# Editing a minibinder against a MazF family protein

The starting design was a 93-residue helical minibinder, modelled against the strands and loops of a protein from an Enterococcaceae MazF family toxin-antitoxin system. All the structures and binding effects described here came from prediction, not measurement.

Target sequence: MNSHDVFLIYIPFNDGSGGETRPAIAIRVRSRGSFLILPITSKYENKSKAIKKRYYEIKDLDSAGLNKKSWVDTGNRFELKSNFNPYRVIGHFSEEDIIGLSKMI

Starting design: MSKEDKKKAEKLIEMAKNAKTKEELEKTAEELKELIKKNNIPYLDPDEFLDSVSKQMGGLSEEKRFKLKKKTILSMIYTTPFFPDYDFKDYLQ

Predicted structure:
């Protein structure tokens, strides 16, 4: 698993009633020896202004392995140990998206 | 990866779906761990993931944690190379 890889993981709904397997981005946190996991969503239009402020719009979808307009939910953060790597990697963020996302986290 | 190991992965799907107790689900998780280690597949500890989920959500009841662990284990099995054609919705190219 490399920093800024896009992979599939089970993401619980915010109310804990269930979830679904969705794309997420892993960002290495060297100071803690961990990965920060942020979910990716295609559902933006019906979100509140406060929620939309936390969403980063992905510019290079092809590099990320995504086939439709998508956002990183920077407000829904999970952390896993750096030896984690059991999942299907579907893509990797472009340099533009690495830089853009870093401004919001 | 062998036909035998793929059949074990399929059996683990049924074991996870049918698990009714923490002990049954833990047995499934341990057998999955051994299968993926045998095949040089990296392992995610589902309890580590659920601890992170619990922290993010301000806690999880025992019932919610059990249901989420079952779904996490199923997702782990389906994301292995044993199921290369598994459809994860229309996000994929």

The binder's third helix laid Phe49 against target Ile9, Pro12 and Leu80, while its fourth helix gathered Leu68, Lys71 and Ser75 around target Tyr10. A long C-terminal loop continued across the surface, meeting target Arg88, Leu8 and the strand from Thr21 to Pro23.

## 1. Gln56Met, Phe83Glu and Phe88Asp

The first candidate changed three binder loop residues. Gln56 had hydrogen-bonded to target Asn76 and touched Phe78, the Phe83 backbone had bonded to target Arg88, and Phe88 had rested on target Leu8 and Thr21. The predicted outcome for binding was a decline.

The binder could no longer be placed reliably, leaving no new contacts to interpret. Trading two aromatic rings for carboxylates may have cost hydrophobic packing, but no edit could be singled out. The start remained the working design.

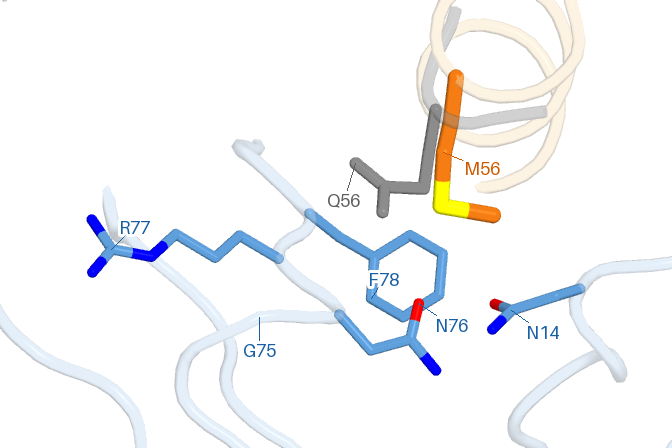
Gln56Met near target Asn76, Arg77 and Phe78, with the old side chain gray, the new one orange and target residues blue. Only one of the repeated predictions is pictured each time, with dashes for its possible hydrogen bonds; the text goes by what most predictions agree on, which may be fewer bonds.

## 2. Met57Trp

Binder Met57, in the loop after the third helix, lay against target Asn14 and Gly16. Under Met57Trp, modelled binding was essentially unaffected.

The indole kept those neighbors and reached target Pro12 and Phe13, but binder Lys64 lost its hydrogen bond to the target Asp15 backbone. Gains and losses may have cancelled, and methionine stayed.

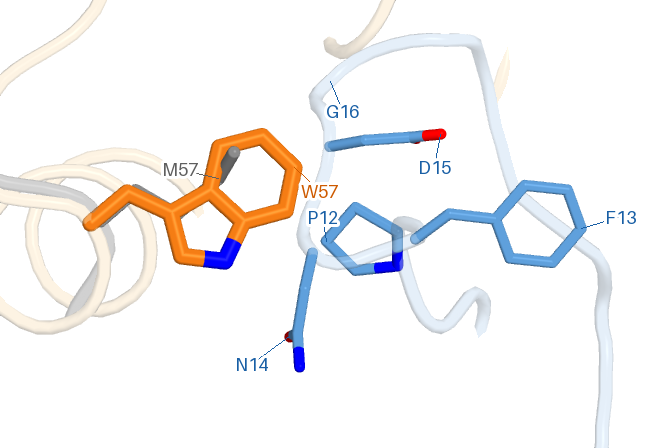
Met57Trp beside the target stretch from Pro12 to Gly16.

## 3. Phe49Tyr

This edit added a hydroxyl to the third-helix ring that sat against target Ile9, Pro12 and Leu80. Its computed effect on binding was favorable.

Tyr49 still contacted target Ile9 and Leu80, and now touched Tyr10 and hydrogen-bonded to its backbone. The likely benefit was satisfying a polar group on the target strand while preserving aromatic packing. Phe49Tyr entered the working design.

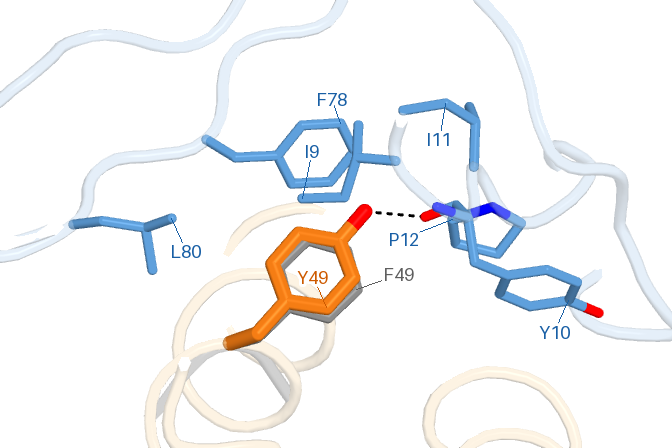
Phe49Tyr among target Ile9, Tyr10, Pro12, Phe78 and Leu80.

## 4. Phe88Tyr

The same substitution was made in the binder's C-terminal loop, where Phe88 covered target Leu8 and Thr21. The predicted outcome was no real change in binding.

Tyr88 stayed on target Leu8 and exchanged Thr21 for Arg88, to which it hydrogen-bonded. Swapping partners apparently brought no net benefit, and the edit was dropped.

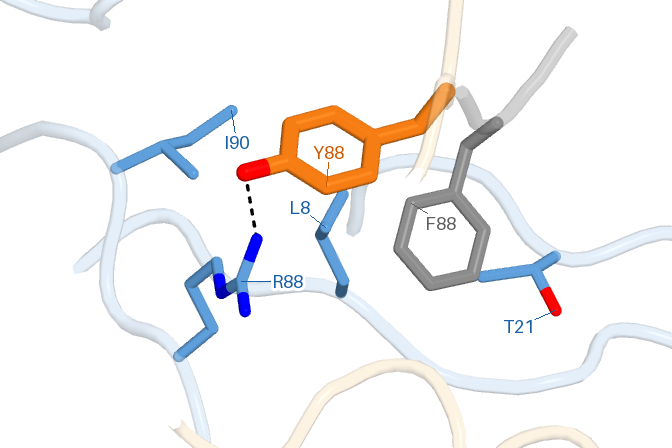
Phe88Tyr with target Leu8, Thr21, Arg88 and Ile90.

## 5. Glu48His

On the binder's third helix, Glu48 leaned against target Leu80 and Lys81 and hydrogen-bonded to the Lys81 backbone. With Glu48His, binding was expected to be about the same.

Histidine reproduced those contacts, suggesting that they did not require a negative charge. The working design kept glutamate.

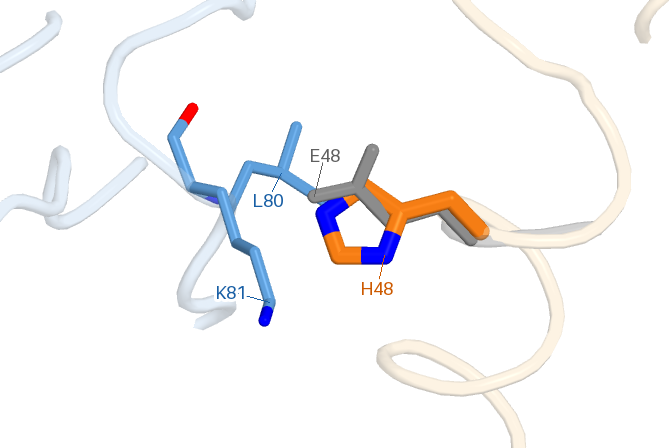
Glu48His next to target Leu80 and Lys81.

## 6. Glu48Ser, Tyr49Leu and Thr79Gln

Before these edits, binder Glu48 met target Leu80 and Lys81, and Tyr49 bridged target Ile9, Tyr10 and Leu80. Thr79, ending the fourth helix, touched target Tyr87 and bonded through its backbone to Arg88. The combined effect on predicted binding was unfavorable.

Ser48 only grazed the target, Leu49 lacked the hydrogen bond to target Tyr10, and Gln79 contacted target Leu8 and Tyr87 without the Arg88 bond. Losing the tyrosine was a plausible cause, given candidate 3, though it was not isolated here. None of the edits was kept.

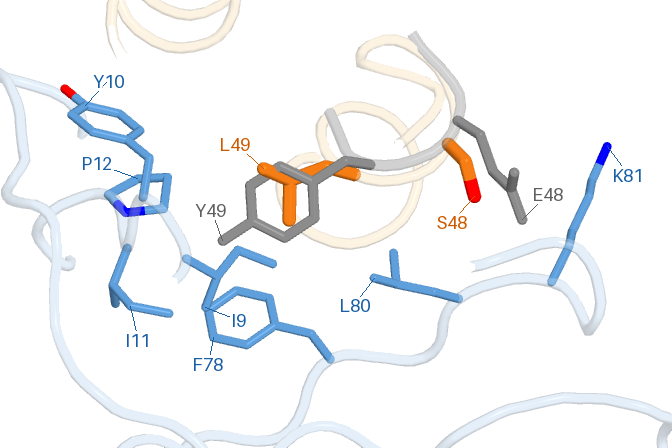
Tyr49Leu and Glu48Ser with target Ile9, Tyr10, Leu80 and Lys81.

## 7. Asp90Gln

In the working design, loop residue Asp90 formed a salt bridge with target Lys68. Replacing it with glutamine produced no appreciable change in computed binding.

Gln90 made only glancing contact with target Asn67 and Lys68. The bridge was probably worth little, as is common when water competes for both charges. Aspartate remained.

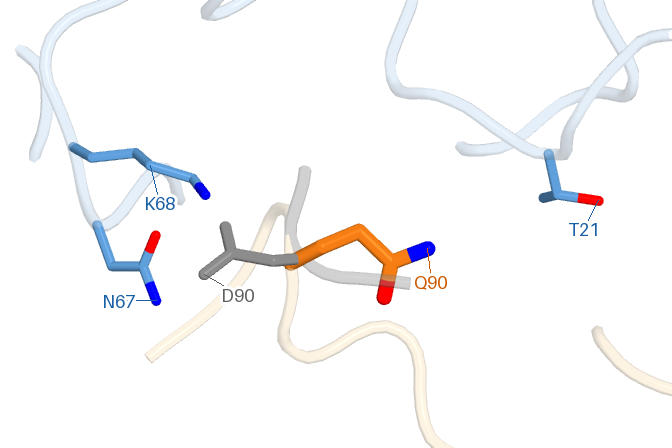
Asp90Gln near target Thr21, Asn67 and Lys68.

## 8. Ile36Tyr, Thr80Ile and Leu92Glu

Binder Ile36, on the second helix, and Thr80, just past the fourth, both touched target Tyr87, and the Thr80 backbone bonded to target Arg88. Leu92, near the binder's end, brushed target Asn67. Under these three edits, modelled binding was worse.

Glu92 found target Lys43 and a backbone-mediated bond to Glu20, but Tyr36 scarcely reached target Tyr87, and both Ile80 and its neighbor Thr79 lost their bonds to target Arg88. That loosening may have outweighed the gain at the tail. The candidate was set aside.

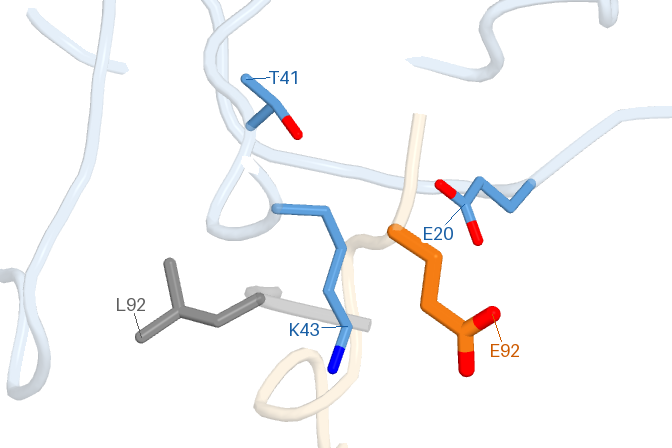
Leu92Glu with target Glu20, Thr41 and Lys43, the old binder superimposed on the new pose.

## 9. Leu68Asn

Leu68, on the binder's fourth helix, made nonpolar contact with target Tyr10 and Pro12. The edit substituted an amide of similar size, and its predicted effect on binding was strongly favorable.

Asn68 retained both contacts and hydrogen-bonded to target Tyr10 and the Gly16 backbone. Nearby, binder Lys64 and Lys67 engaged target Gly16 and Ser17, although binder Glu48 let go of target Leu80 and Lys81. This glycine-rich target loop offered backbone groups that leucine could not satisfy, which probably explained the large gain. Leu68Asn was carried forward.

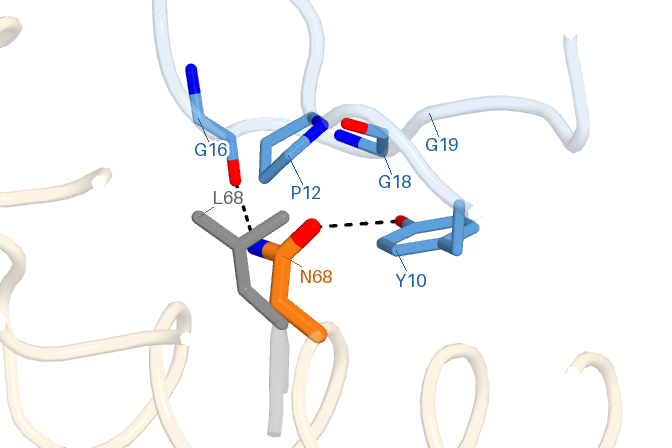
Leu68Asn amid target Tyr10, Pro12, Gly16, Gly18 and Gly19.

## 10. Tyr78Asp

Binder Tyr78, late in the fourth helix, only skimmed target Arg88. With aspartate there, the computed outcome was a decline in binding.

Asp78 had no persistent target partner, and distant binder Tyr91 lost its interactions with target Arg22 and Ser70. The local contacts did not explain the result. Tyrosine was retained.

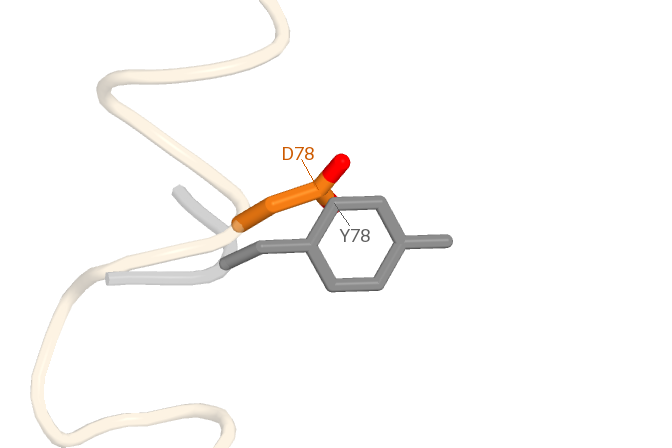
Tyr78Asp, with no target residue near enough to be drawn.

## 11. Thr72Val

Thr72, on the binder's fourth helix, lay at the fringe of target Tyr10. Under Thr72Val, which replaced a hydroxyl with a methyl, predicted binding was effectively unchanged.

Valine sat more fully against that ring, but apparently added too little to matter. The edit was not adopted.

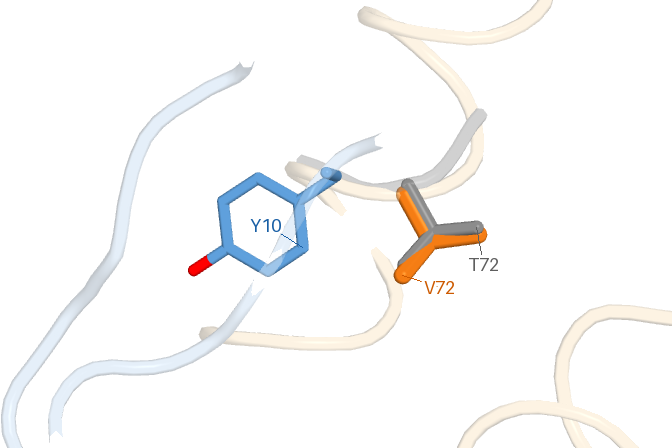
Thr72Val beside target Tyr10.

## 12. Thr80Val

The same exchange was made at binder Thr80, whose backbone hydrogen-bonded to target Arg88. The modelled effect on binding was severely unfavorable.

Val80 settled against target Tyr87 without the Arg88 bond, and binder Thr79, Tyr86 and Phe88 lost contact with target Leu8, Thr21 and Pro23, respectively. Since valine and threonine have nearly the same shape, the hydroxyl probably helped hold the C-terminal loop in position. The working design kept Thr80.

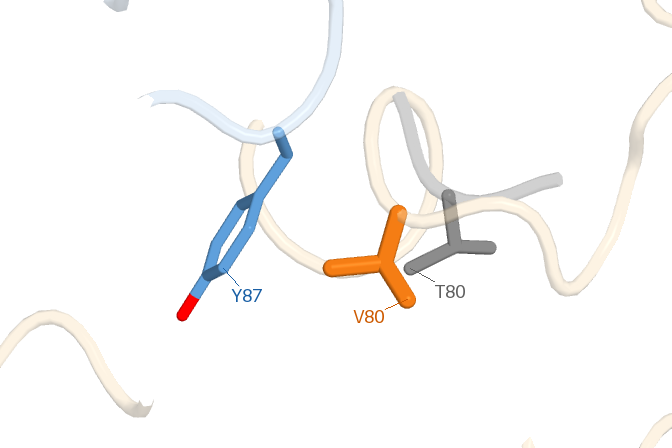
Thr80Val next to target Tyr87.

## 13. Lys71Ile

Binder Lys71 extended from the fourth helix to lie against target Tyr10. When it became isoleucine, the predicted outcome for binding was a decline.

Ile71 still touched that ring, but binder Ser75 no longer did, and binder Thr79 lost target Leu8 and Arg88. A stiff, beta-branched side chain may have altered how the helix was seated. The edit was discarded.

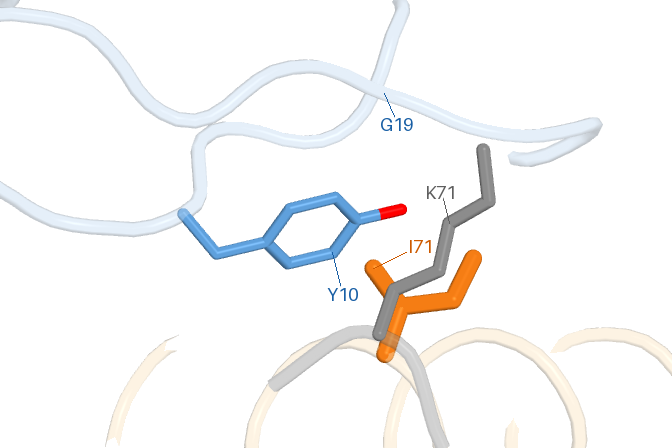
Lys71Ile with target Tyr10 and Gly19.

## 14. Lys67Thr

One helical turn earlier, binder Lys67 contacted target Ser17 and hydrogen-bonded to its backbone. Under Lys67Thr, computed binding was about the same.

Thr67 hardly reached that serine, while binder Pro42 and Lys71 picked up target Tyr87 and Gly18. The lost bond seemed either minor or compensated. Lysine stayed.

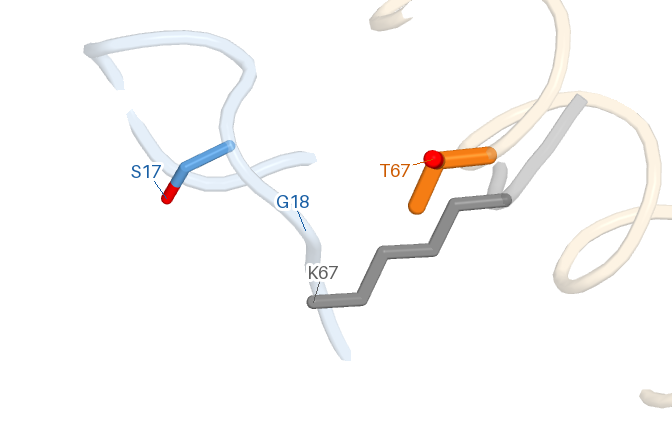
Lys67Thr near target Ser17 and Gly18.

## 15. Leu44Met, Lys71Gln and Thr80Ser

Binder Leu44, in the loop before the third helix, touched target Phe84. Lys71 lay on target Tyr10, and the Thr80 backbone bonded to target Arg88. Together, the three edits had a favorable effect on predicted binding.

All those contacts survived, and the Met44 backbone added a hydrogen bond to target Tyr87. Serine preserved the hydroxyl at position 80, and glutamine kept position 71 polar and flexible, consistent with candidates 12 and 13. The new bond may have helped, but the credit could not be divided. All three joined the working design.

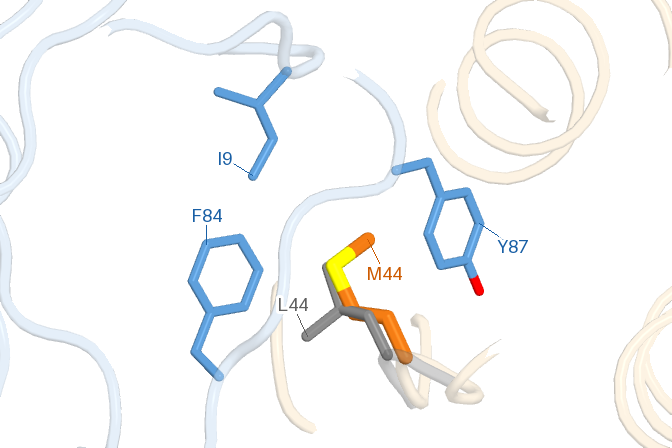
Leu44Met among target Ile9, Phe84 and Tyr87.

## 16. Asn68Leu, Thr79Gln and Tyr91Ile

Binder Asn68 hydrogen-bonded to target Tyr10 and Gly16, and Thr79 met target Leu8 and Arg88. In the binder's tail, Tyr91 nestled among target Arg22, Pro23, Ile40, Thr41 and Lys68, with hydrogen bonds to Ser42 and Ser70. The modelled outcome of changing all three was a steep decline in binding.

Leu68 kept only target Pro12, and Ile91 reached only target Thr21 to Pro23, while Gln79 gained a bond to the target Leu8 backbone. Reversing candidate 9 probably hurt, and removing the tyrosine may have compounded it. The edits were rejected.

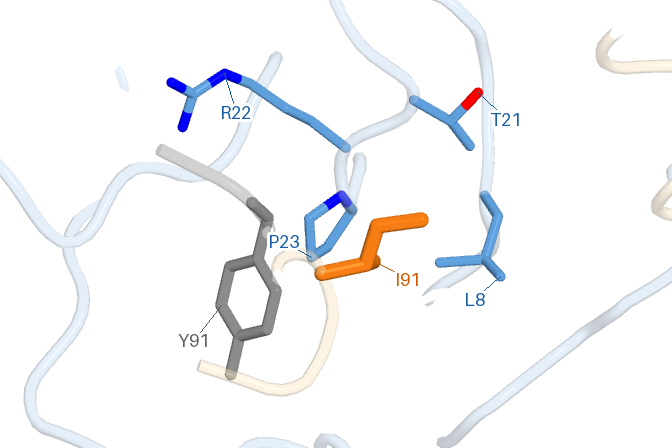
Tyr91Ile with target Leu8, Thr21, Arg22 and Pro23, the old binder superimposed on the new pose.

## The final design and what the target wants

The best design was candidate 15, carrying Leu44Met, Phe49Tyr, Leu68Asn, Lys71Gln and Thr80Ser. It was predicted to bind far better than the start, with a confidently modelled interface.

Final design: MSKEDKKKAEKLIEMAKNAKTKEELEKTAEELKELIKKNNIPYMDPDEYLDSVSKQMGGLSEEKRFKNKKQTILSMIYTSPFFPDYDFKDYLQ

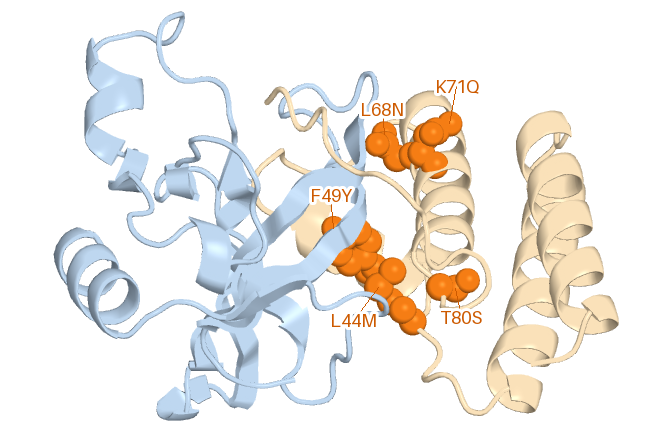
The final complex, with the target pale blue, the binder pale orange and side chains that differ from the start as orange spheres.

The predictions favored side chains that preserved packing while hydrogen-bonding to the target backbone around Tyr10 and its adjoining loop: tyrosine at binder position 49 and, above all, asparagine at 68. They also favored a small hydroxyl-bearing residue at 80, where the binder backbone met target Arg88, and a flexible polar one at 71. Methionine at 44 and the rings at 88 and 91 were supported mainly by grouped edits, so those preferences were less certain.

The predictions argued against valine at 80, isoleucine at 71, aspartate at 78 and a return to leucine at 68. Extra packing at binder positions 57 and 72 brought no clear gain in predicted binding, and removing the charge at 48, 67 or 90 brought no clear loss.